The target was the MATH domain of the Arabidopsis thaliana MATH domain and coiled-coil domain-containing protein At2g42470. Its binding site spanned several strands and the neighboring loops and helices, with exposed aromatic and aliphatic side chains lying among charged ones. The binder was an antibody Fv, made of heavy chain (HC) and light chain (LC) variable domains.

Target sequence: QTSFTFEIDNFLEKGDAISPIFISGGCEWFIRVWQIEDHLAVTLSVPNLESLRYGWERRTKYSFIVLNQSGRELERTFEVEGLFCTELLEWCHPKVMPTNKLQEVCLENNKLIIEVQV

Starting Fv: VH: QVQLVESGGGVVRPGRSLRLSCAASGFTFSDYDMNWVRQAPGKGLEWVAYILRGQGFTYYRDSVKGRFTISRDDSKNTLYLQMNSLRTEDTAVYYCARDGFSRKKGRKYYQGMDVWGLGTTVTVSS VL: DIVMTQSPLSLSVTPGEPASISCRSSQSLDPQNGGNFLDWYLQKPGHSPQLLIYLVSKRASGVPDRFSGSGSGTEYTLKISRVEAEDVGVYYCMQKFGSRITFGQGTKLEIK

Structure prediction before any mutation:
Amino acid sequence: QTSFTFEIDNFLEKGDAISPIFISGGCEWFIRVWQIEDHLAVTLSVPNLESLRYGWERRTKYSFIVLNQSGRELERTFEVEGLFCTELLEWCHPKVMPTNKLQEVCLENNKLIIEVQV
Amino acid sequence: QVQLVESGGGVVRPGRSLRLSCAASGFTFSDYDMNWVRQAPGKGLEWVAYILRGQGFTYYRDSVKGRFTISRDDSKNTLYLQMNSLRTEDTAVYYCARDGFSRKKGRKYYQGMDVWGLGTTVTVSS
Amino acid sequence: DIVMTQSPLSLSVTPGEPASISCRSSQSLDPQNGGNFLDWYLQKPGHSPQLLIYLVSKRASGVPDRFSGSGSGTEYTLKISRVEAEDVGVYYCMQKFGSRITFGQGTKLEIK
């Protein structure tokens, strides 16, 4: 299992952010970091590229971690197992961190740092 | 003010192609995810495809995958649906719709498909 | 696919009386299962659909407070506390679960 770190400048003004494609476990992924109701949410997605063959599937364990600028963990989701397939290319964790905590604990330099372990 | 206008519908025979356009005005089009939703005559709503903002990742209902292509041109504020290998069951009114959001203290909150166009009619018949 | 089943498919209501429309999903839409969105749309005769309720219970801008939504798991409900003539049309629930988006089959509301 590998990790990808996505740093987002000016998240409060942007309101959401979509990562570049990253590779983990031989698969391409991306994340969307956004807000649903009163929580920070993260969606883990597989790009719907023409190279995905019919019947493709991947059972994947994943988790999300909010870091401060020194790399210290501020929030961590439980590890979840999801089945990704050509019919279901993304999974959302809608309650990664309360949004009121964003201003108080992790946005000192107007950055939000999300680590994905997948 | 906030407006979506579809065009490009028509009557075609099975196996042919059509390209639908959806012109957006009154809002910053590049900030929004976009959808196509269709409605066959006398039937309910059926989601067809959506496209994310930014890099434009796309997702489709199974029955159109490989035949339809959703795309966007943010410089022209226009959403597209390229429909190839059309079938009689694709006959419908096609709506474009944006995924809405609101801002509260600079934060962006999902609000469903809050703006819809008037639709453009596609008829596929022999 | 997640199947959304609405009940009833049609109802006829005396003005001023309440109405209730249910929507059942073939699997749980709760967040712990990756589900996240349940919306309600109204399509008035001759018009395109309009958003009424999003995220189960939140009213869209301009929607009167006589409309309310509730539910969890597989069971969701739209209530109209006092039906008015302008409420005539077809009501659809819609779910988004990851990249899967499905509508219910619709419920036609008419005035008695």

Residues are numbered sequentially along each chain, not by an antibody convention. Antibody residues carry HC or LC, and unprefixed residues belong to the target. All structures and binding changes were computed from modelled interfaces, and none was measured.

In the starting complex, HC Leu52 and HC Phe57 lay against Phe30, HC Asp33 formed a salt bridge with Arg32, and HC Arg53 and HC Lys108 both paired with Asp16. LC Phe37 covered Trp34 and Ile36, while LC Phe97 met Leu88 and Trp91. Each round compared a variant with the parent, the best design up to that point.

Round 1 combined HC Arg53Lys, HC Arg107Ser and LC Pro31Phe, and predicted binding was greatly improved. HC Lys53 kept the salt bridge to Asp16 but lost the arginine's hydrogen bond to that residue's backbone. HC Ser107 hydrogen-bonded to Gln35, where the arginine had stretched across Leu12, Gln35 and Thr99. LC Phe31 gave up the proline's contact with Pro94 and only grazed Trp91. HC Tyr110 gained packing against Trp34, but the contacts neither explained so large a gain nor singled out one substitution. This variant became the parent.

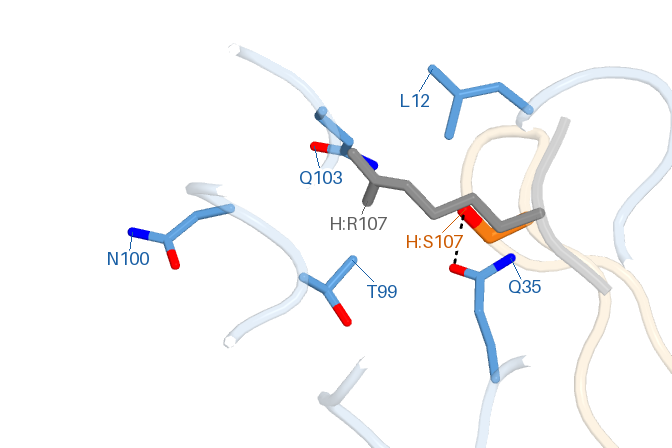
HC Arg107Ser beside Leu12, Gln35 and Thr99, with the old side chain gray, the new one orange and target residues blue. In every panel, a dashed line is a polar contact in that particular model; the description keeps to bonds found in a majority of the models.

Round 2 tested LC Ser99Trp, and computed binding went down. The serine had touched Leu89 and hydrogen-bonded to its backbone. Tryptophan lay against Leu49 and Leu89 without that bond, and HC Tyr59 lost its contacts with Val46, Asn48 and Leu89. The bulky indole may have disturbed its neighbors more than its own packing repaid. The parent was kept.

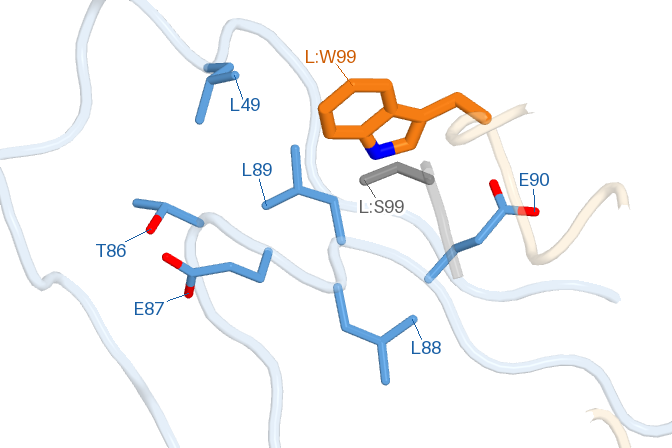
LC Ser99Trp with Leu49, Leu89 and Glu90.

In round 3, LC Phe31His left predicted binding essentially unchanged. Histidine rested against Trp91, which phenylalanine had only brushed. Either ring appeared acceptable at this CDR-L1 position, and the parent retained phenylalanine.

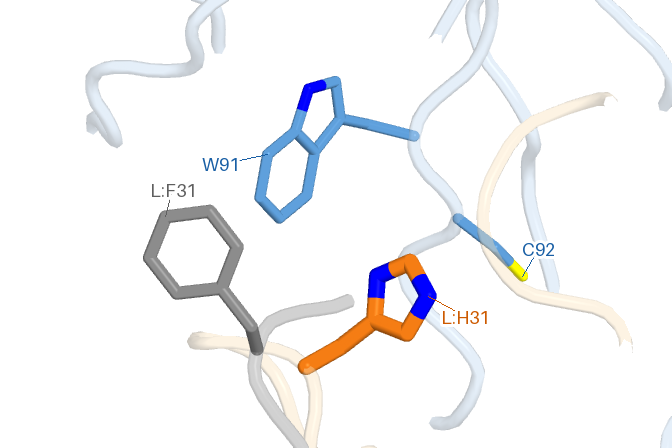
LC Phe31His near Trp91 and Cys92.

Round 4 introduced HC Tyr109Met, LC Asn33Gln and LC Gly98Ile, and predicted affinity stayed about the same. HC Met109 preserved the tyrosine's packing with Gln35 and Glu37 and also reached Thr99. LC Gln33 exchanged contact with His93 for a hydrogen bond to Tyr62, and LC Ile98 settled against Leu88, which glycine had scarcely reached. Hydrogen bonds lost by HC Tyr59 and HC Arg103 may have offset these additions. None was carried forward.

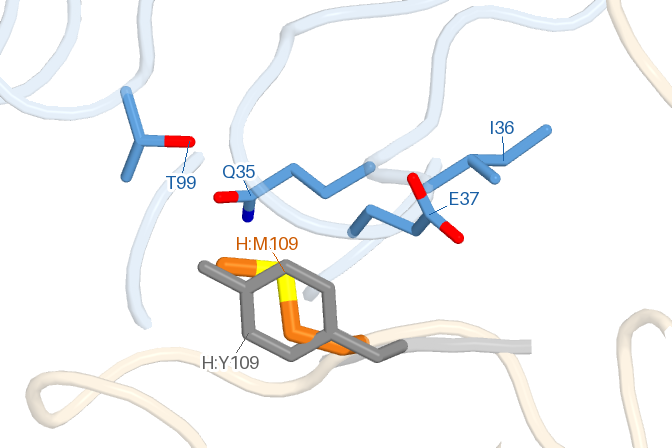
HC Tyr109Met with Gln35, Glu37 and Thr99.

HC Tyr109His, in round 5, made no appreciable difference to computed binding. Histidine lost the tyrosine's contact with Gln35 but stayed against Glu37 and hydrogen-bonded to its backbone. Together with the methionine variant, this suggested a tolerant position in CDR-H3. The tyrosine remained.

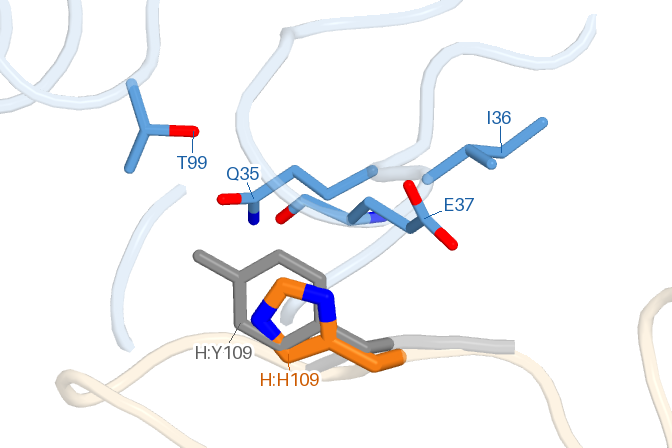
HC Tyr109His alongside Gln35, Ile36 and Glu37.

The round 6 variant carried HC Lys53Thr, LC Asn33Ile and LC Gly98Thr and was predicted to bind much more weakly. Short, neutral HC Thr53 could not replace the lysine's salt bridge to Asp16. LC Ile33 added Pro94 to the existing His93 contact, and LC Thr98 met Leu88. The missing charge pair was a plausible cause, although it was not tested alone. The variant was discarded.

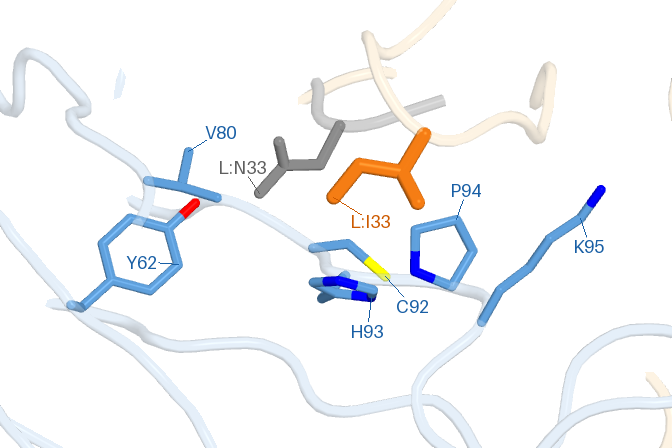
LC Asn33Ile near Tyr62, His93 and Pro94.

Round 7 brought together HC Lys53Met, HC Tyr59Val and LC Gly98Arg, and computed binding fell sharply. HC Met53 lay against Asp16 and Ile18, offering roughly lysine's length without its charge. HC Val59 touched Leu49 in place of the tyrosine's contacts with Val46, Asn48 and Leu89, while LC Arg98 merely skimmed the stretch from Glu87 to Trp91. Losing the Asp16 salt bridge again accompanied a decline, though any of the substitutions could have contributed. The parent stood.

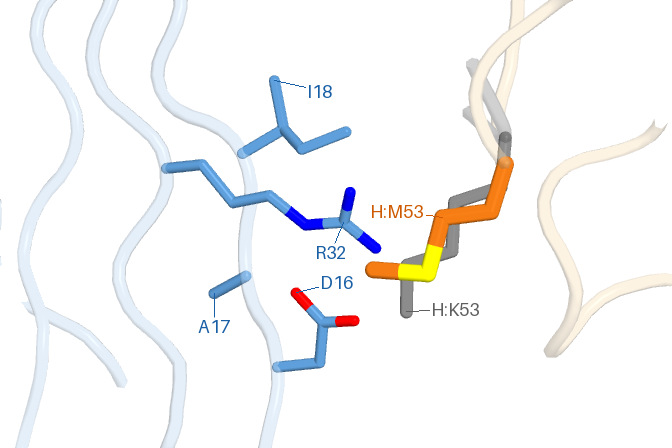
HC Lys53Met among Asp16, Ile18 and Arg32.

With HC Ser107Thr, LC Gln32Val and LC Phe37Leu in round 8, predicted affinity was lower. HC Thr107 moved its hydrogen bond from Gln35 to Gln103, and LC Val32 found Val80, where glutamine had made only glancing contacts. LC Leu37 lost the phenylalanine's packing against Ile36 and Cys92. Both HC Lys53 and HC Lys108 also lost their salt bridges to Asp16, so packing and charge pairing may each have suffered. These substitutions were dropped.

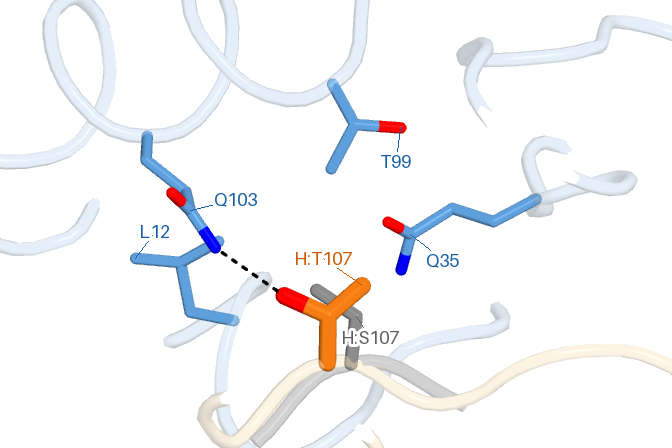
HC Ser107Thr with Gln35, Thr99 and Gln103.

Round 9 tested HC Leu52Phe, HC Lys53Tyr and LC Gly98Leu, which together reduced predicted binding. HC Phe52 covered Ile18 and Phe30 as leucine had. HC Tyr53 replaced the salt bridge with hydrogen bonds to Asp16 and the Ala17 backbone, and it also rested on Ile18. LC Leu98 gained contact with Leu88 as LC Phe97 lost it. Neutral hydrogen bonds may have been an incomplete substitute for a positive charge, and the parent was retained.

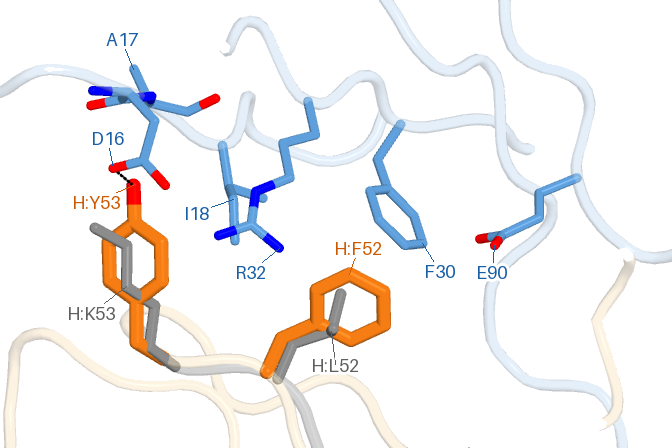
HC Lys53Tyr and HC Leu52Phe beside Asp16, Ala17, Ile18 and Phe30.

In round 10, HC Gln55Ile slightly improved predicted binding. Glutamine had hydrogen-bonded to the backbone of Ser19, whereas isoleucine joined HC Leu52 against Ile18 and Phe30. Fuller coverage of this hydrophobic patch by CDR-H2 probably helped, while hydrogen bonds lost here and elsewhere may have limited the gain. The variant became the new parent.

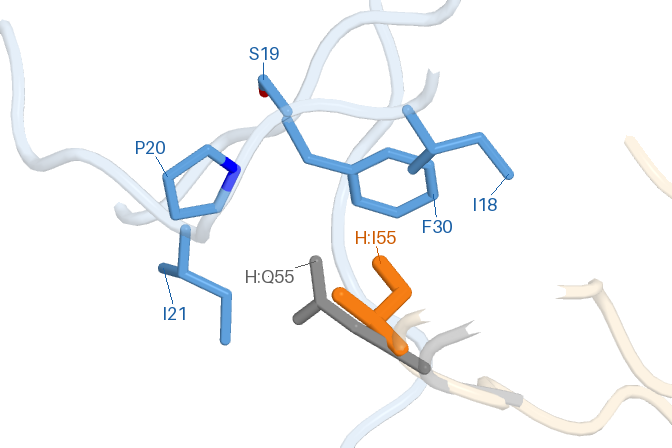
HC Gln55Ile with Ile18, Ser19 and Phe30.

Round 11 examined LC Ser99Gly, and computed binding held about level. The serine had touched Leu89 and hydrogen-bonded to Glu90, while glycine made almost no contact. New interactions elsewhere, including a hydrogen bond from HC Tyr59 to Glu90, may have compensated. This position seemed to tolerate removal of its side chain better than enlargement to tryptophan. Serine was kept.

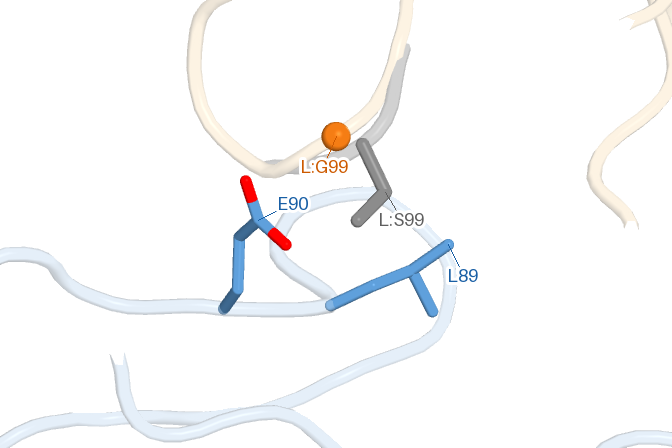
LC Ser99Gly next to Leu89 and Glu90.

Round 12 combined HC Ser107Thr, LC Gln32Glu and LC Gly98Asn, giving a variant predicted to bind more weakly. HC Thr107 hydrogen-bonded to Gln103, which the serine had hardly touched. LC Glu32 kept a hydrogen bond to Tyr62 but shifted its packing from Trp91 to Val80. LC Asn98 bonded to the backbone of Leu89 and Glu90, replacing the glycine's main-chain hydrogen bond with Leu89. Added polar contacts thus did not ensure a gain, and the variant was set aside.

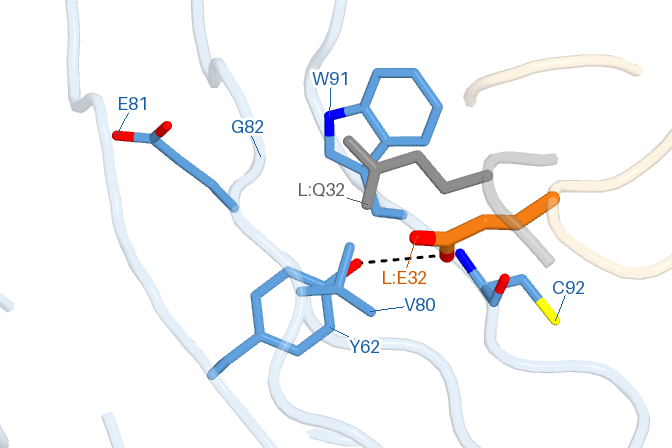
LC Gln32Glu among Tyr62, Val80 and Trp91.

For HC Leu52Ala, LC Phe31Leu and LC Gly98Ile in round 13, predicted affinity was much lower. HC Ala52 was too short to maintain the leucine's packing against Ile18 and Phe30. LC Leu31 held on to Pro94 but lost Cys92, and LC Ile98 traded the main-chain bond with Leu89 for contact with Leu88 and Trp91. Because LC Ile98 had appeared in a neutral combination in round 4, uncovering the hydrophobic patch was a reasonable, though unproven, explanation. Nothing was carried forward.

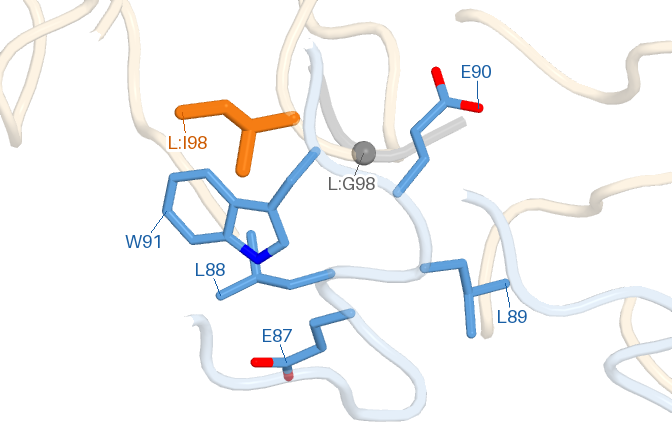
LC Gly98Ile with Leu88, Leu89 and Trp91.

Round 14 tested LC Gly98Asn alone, and predicted binding was reduced. Asparagine hydrogen-bonded to the Glu87 backbone, but the glycine's main-chain bond with Leu89 disappeared, as did the contacts of HC Thr58 and HC Tyr59 with Asn48. In this parent, glycine may have allowed CDR-L3 to sit more favorably against the target loop, and it was retained.

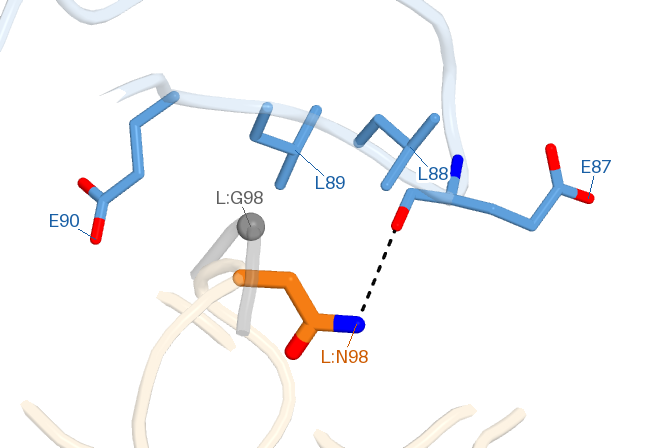
LC Gly98Asn beside Glu87, Leu88 and Leu89.

In round 15, HC Phe57Pro, LC Asn33Tyr and LC Phe37Leu sent computed binding steeply down. HC Phe57 had spanned Ile21, Phe30, Pro47 and Leu49, whereas proline reached only Phe30 and may also have constrained the backbone. LC Leu37 kept Trp34 but lost Ile36. LC Tyr33 spread beyond His93 to Val80, Cys92 and Pro94, apparently without making up for the missing phenylalanines. The parent stayed in place.

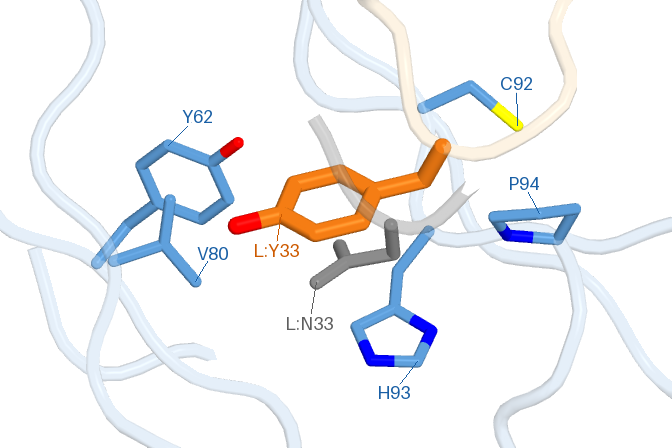
LC Asn33Tyr with Val80, Cys92, His93 and Pro94.

The round 16 substitution, LC Gly98Phe, lowered predicted affinity. The ring lay against Leu88, Glu90 and Trp91, but the main-chain bond with Leu89 was lost, along with the salt bridge between HC Lys53 and Asp16. Accommodating the ring may have shifted the wider interface. It was not adopted.

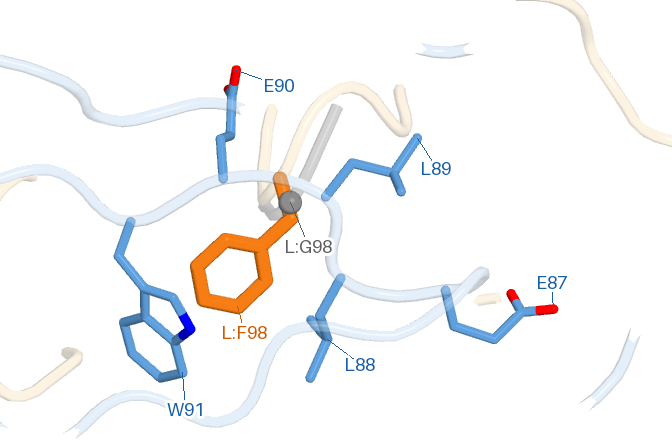
LC Gly98Phe near Leu88, Glu90 and Trp91.

Round 17 introduced LC Gly35Pro, LC Asn36Val and LC Gly98Asn, and the variant was predicted to bind more tightly. LC Pro35 nestled against Ile36, Cys92 and Pro94, where glycine had made no lasting contact. Neither residue at LC position 36 engaged the target steadily. In place of the glycine's main-chain bond, LC Asn98 hydrogen-bonded to the backbone of Thr86 and Leu89 and lay against Glu87 and Leu89. Since LC Gly98Asn alone had been unfavorable in the same parent, the gain depended on one or both CDR-L1 substitutions, plausibly through the proline's packing and rigidity. All three entered the parent.

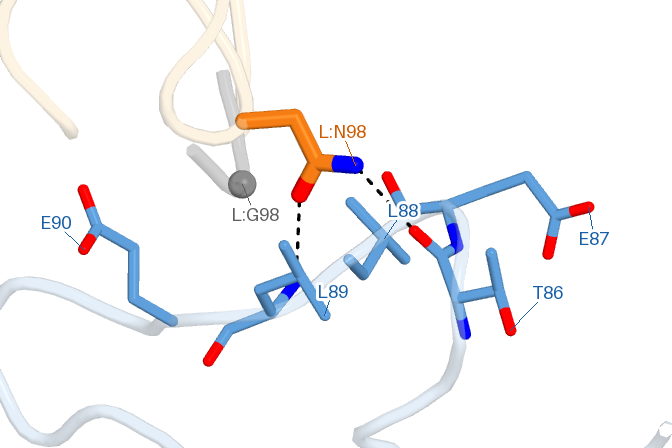
LC Gly98Asn alongside Thr86, Glu87, Leu88 and Leu89.

Round 18 tested HC Asp31Asn, and computed binding went up slightly. The CDR-H1 aspartate had lacked a stable partner, whereas asparagine touched Lys14 and hydrogen-bonded to its backbone. HC Lys108 also gained a salt bridge to Glu13. An amide can donate a hydrogen bond where a carboxylate cannot, and removing negative charge near Glu13 and Asp16 may have helped as well. The substitution was kept.

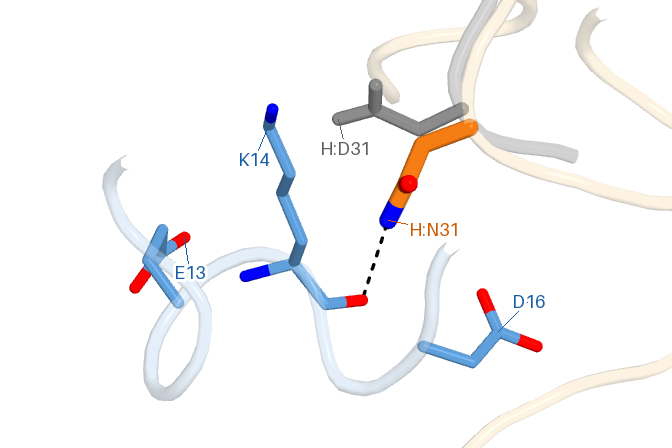
HC Asp31Asn with Glu13, Lys14 and Asp16.

The round 18 variant was the best of the series and was predicted, with a confidently modelled interface, to bind far more tightly than the starting Fv. It carried HC Asp31Asn, HC Arg53Lys, HC Gln55Ile and HC Arg107Ser, together with LC Pro31Phe, LC Gly35Pro, LC Asn36Val and LC Gly98Asn.

Final Fv: VH: QVQLVESGGGVVRPGRSLRLSCAASGFTFSNYDMNWVRQAPGKGLEWVAYILKGIGFTYYRDSVKGRFTISRDDSKNTLYLQMNSLRTEDTAVYYCARDGFSRKKGSKYYQGMDVWGLGTTVTVSS VL: DIVMTQSPLSLSVTPGEPASISCRSSQSLDFQNGPVFLDWYLQKPGHSPQLLIYLVSKRASGVPDRFSGSGSGTEYTLKISRVEAEDVGVYYCMQKFNSRITFGQGTKLEIK

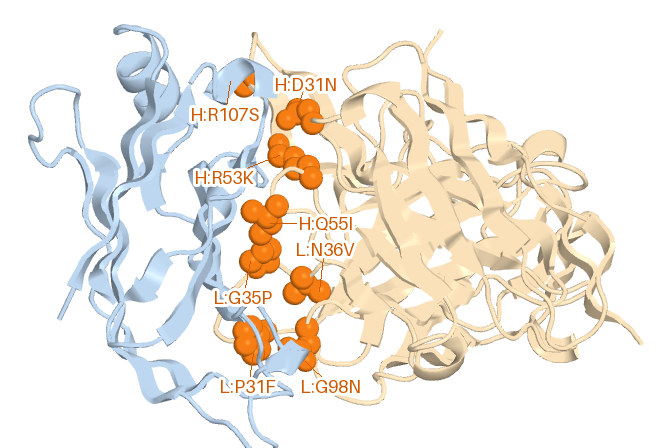
The whole final complex, with the target pale blue, the Fv pale orange and side chains that differ from the start shown as orange spheres.

Taken together, the predictions favored a binder that covered the target's hydrophobic patches and matched the charges beside them. The surface around Ile18, Ile21 and Phe30 was best served by substantial nonpolar side chains at HC positions 52, 55 and 57. Next to it, the preferred designs paired HC Asp33 with Arg32 and faced Asp16 and Glu13 with HC Lys53 and HC Lys108, supported by a neutral amide at HC position 31. Around Trp34, Ile36 and Pro94, they placed an aromatic ring at LC position 37 and a proline at LC position 35, the latter tested only alongside LC Val36 and LC Asn98. The loop from Thr86 to Leu89 offered backbone hydrogen bonds to LC position 98, where asparagine was favored over glycine only with the altered CDR-L1. HC position 109 accepted varied side chains.

The predictions argued against tryptophan at LC position 99 and phenylalanine at LC position 98. On the less direct evidence of combined substitutions, they also disfavored removing the charge at HC position 53 or shrinking HC Leu52, HC Phe57 or LC Phe37.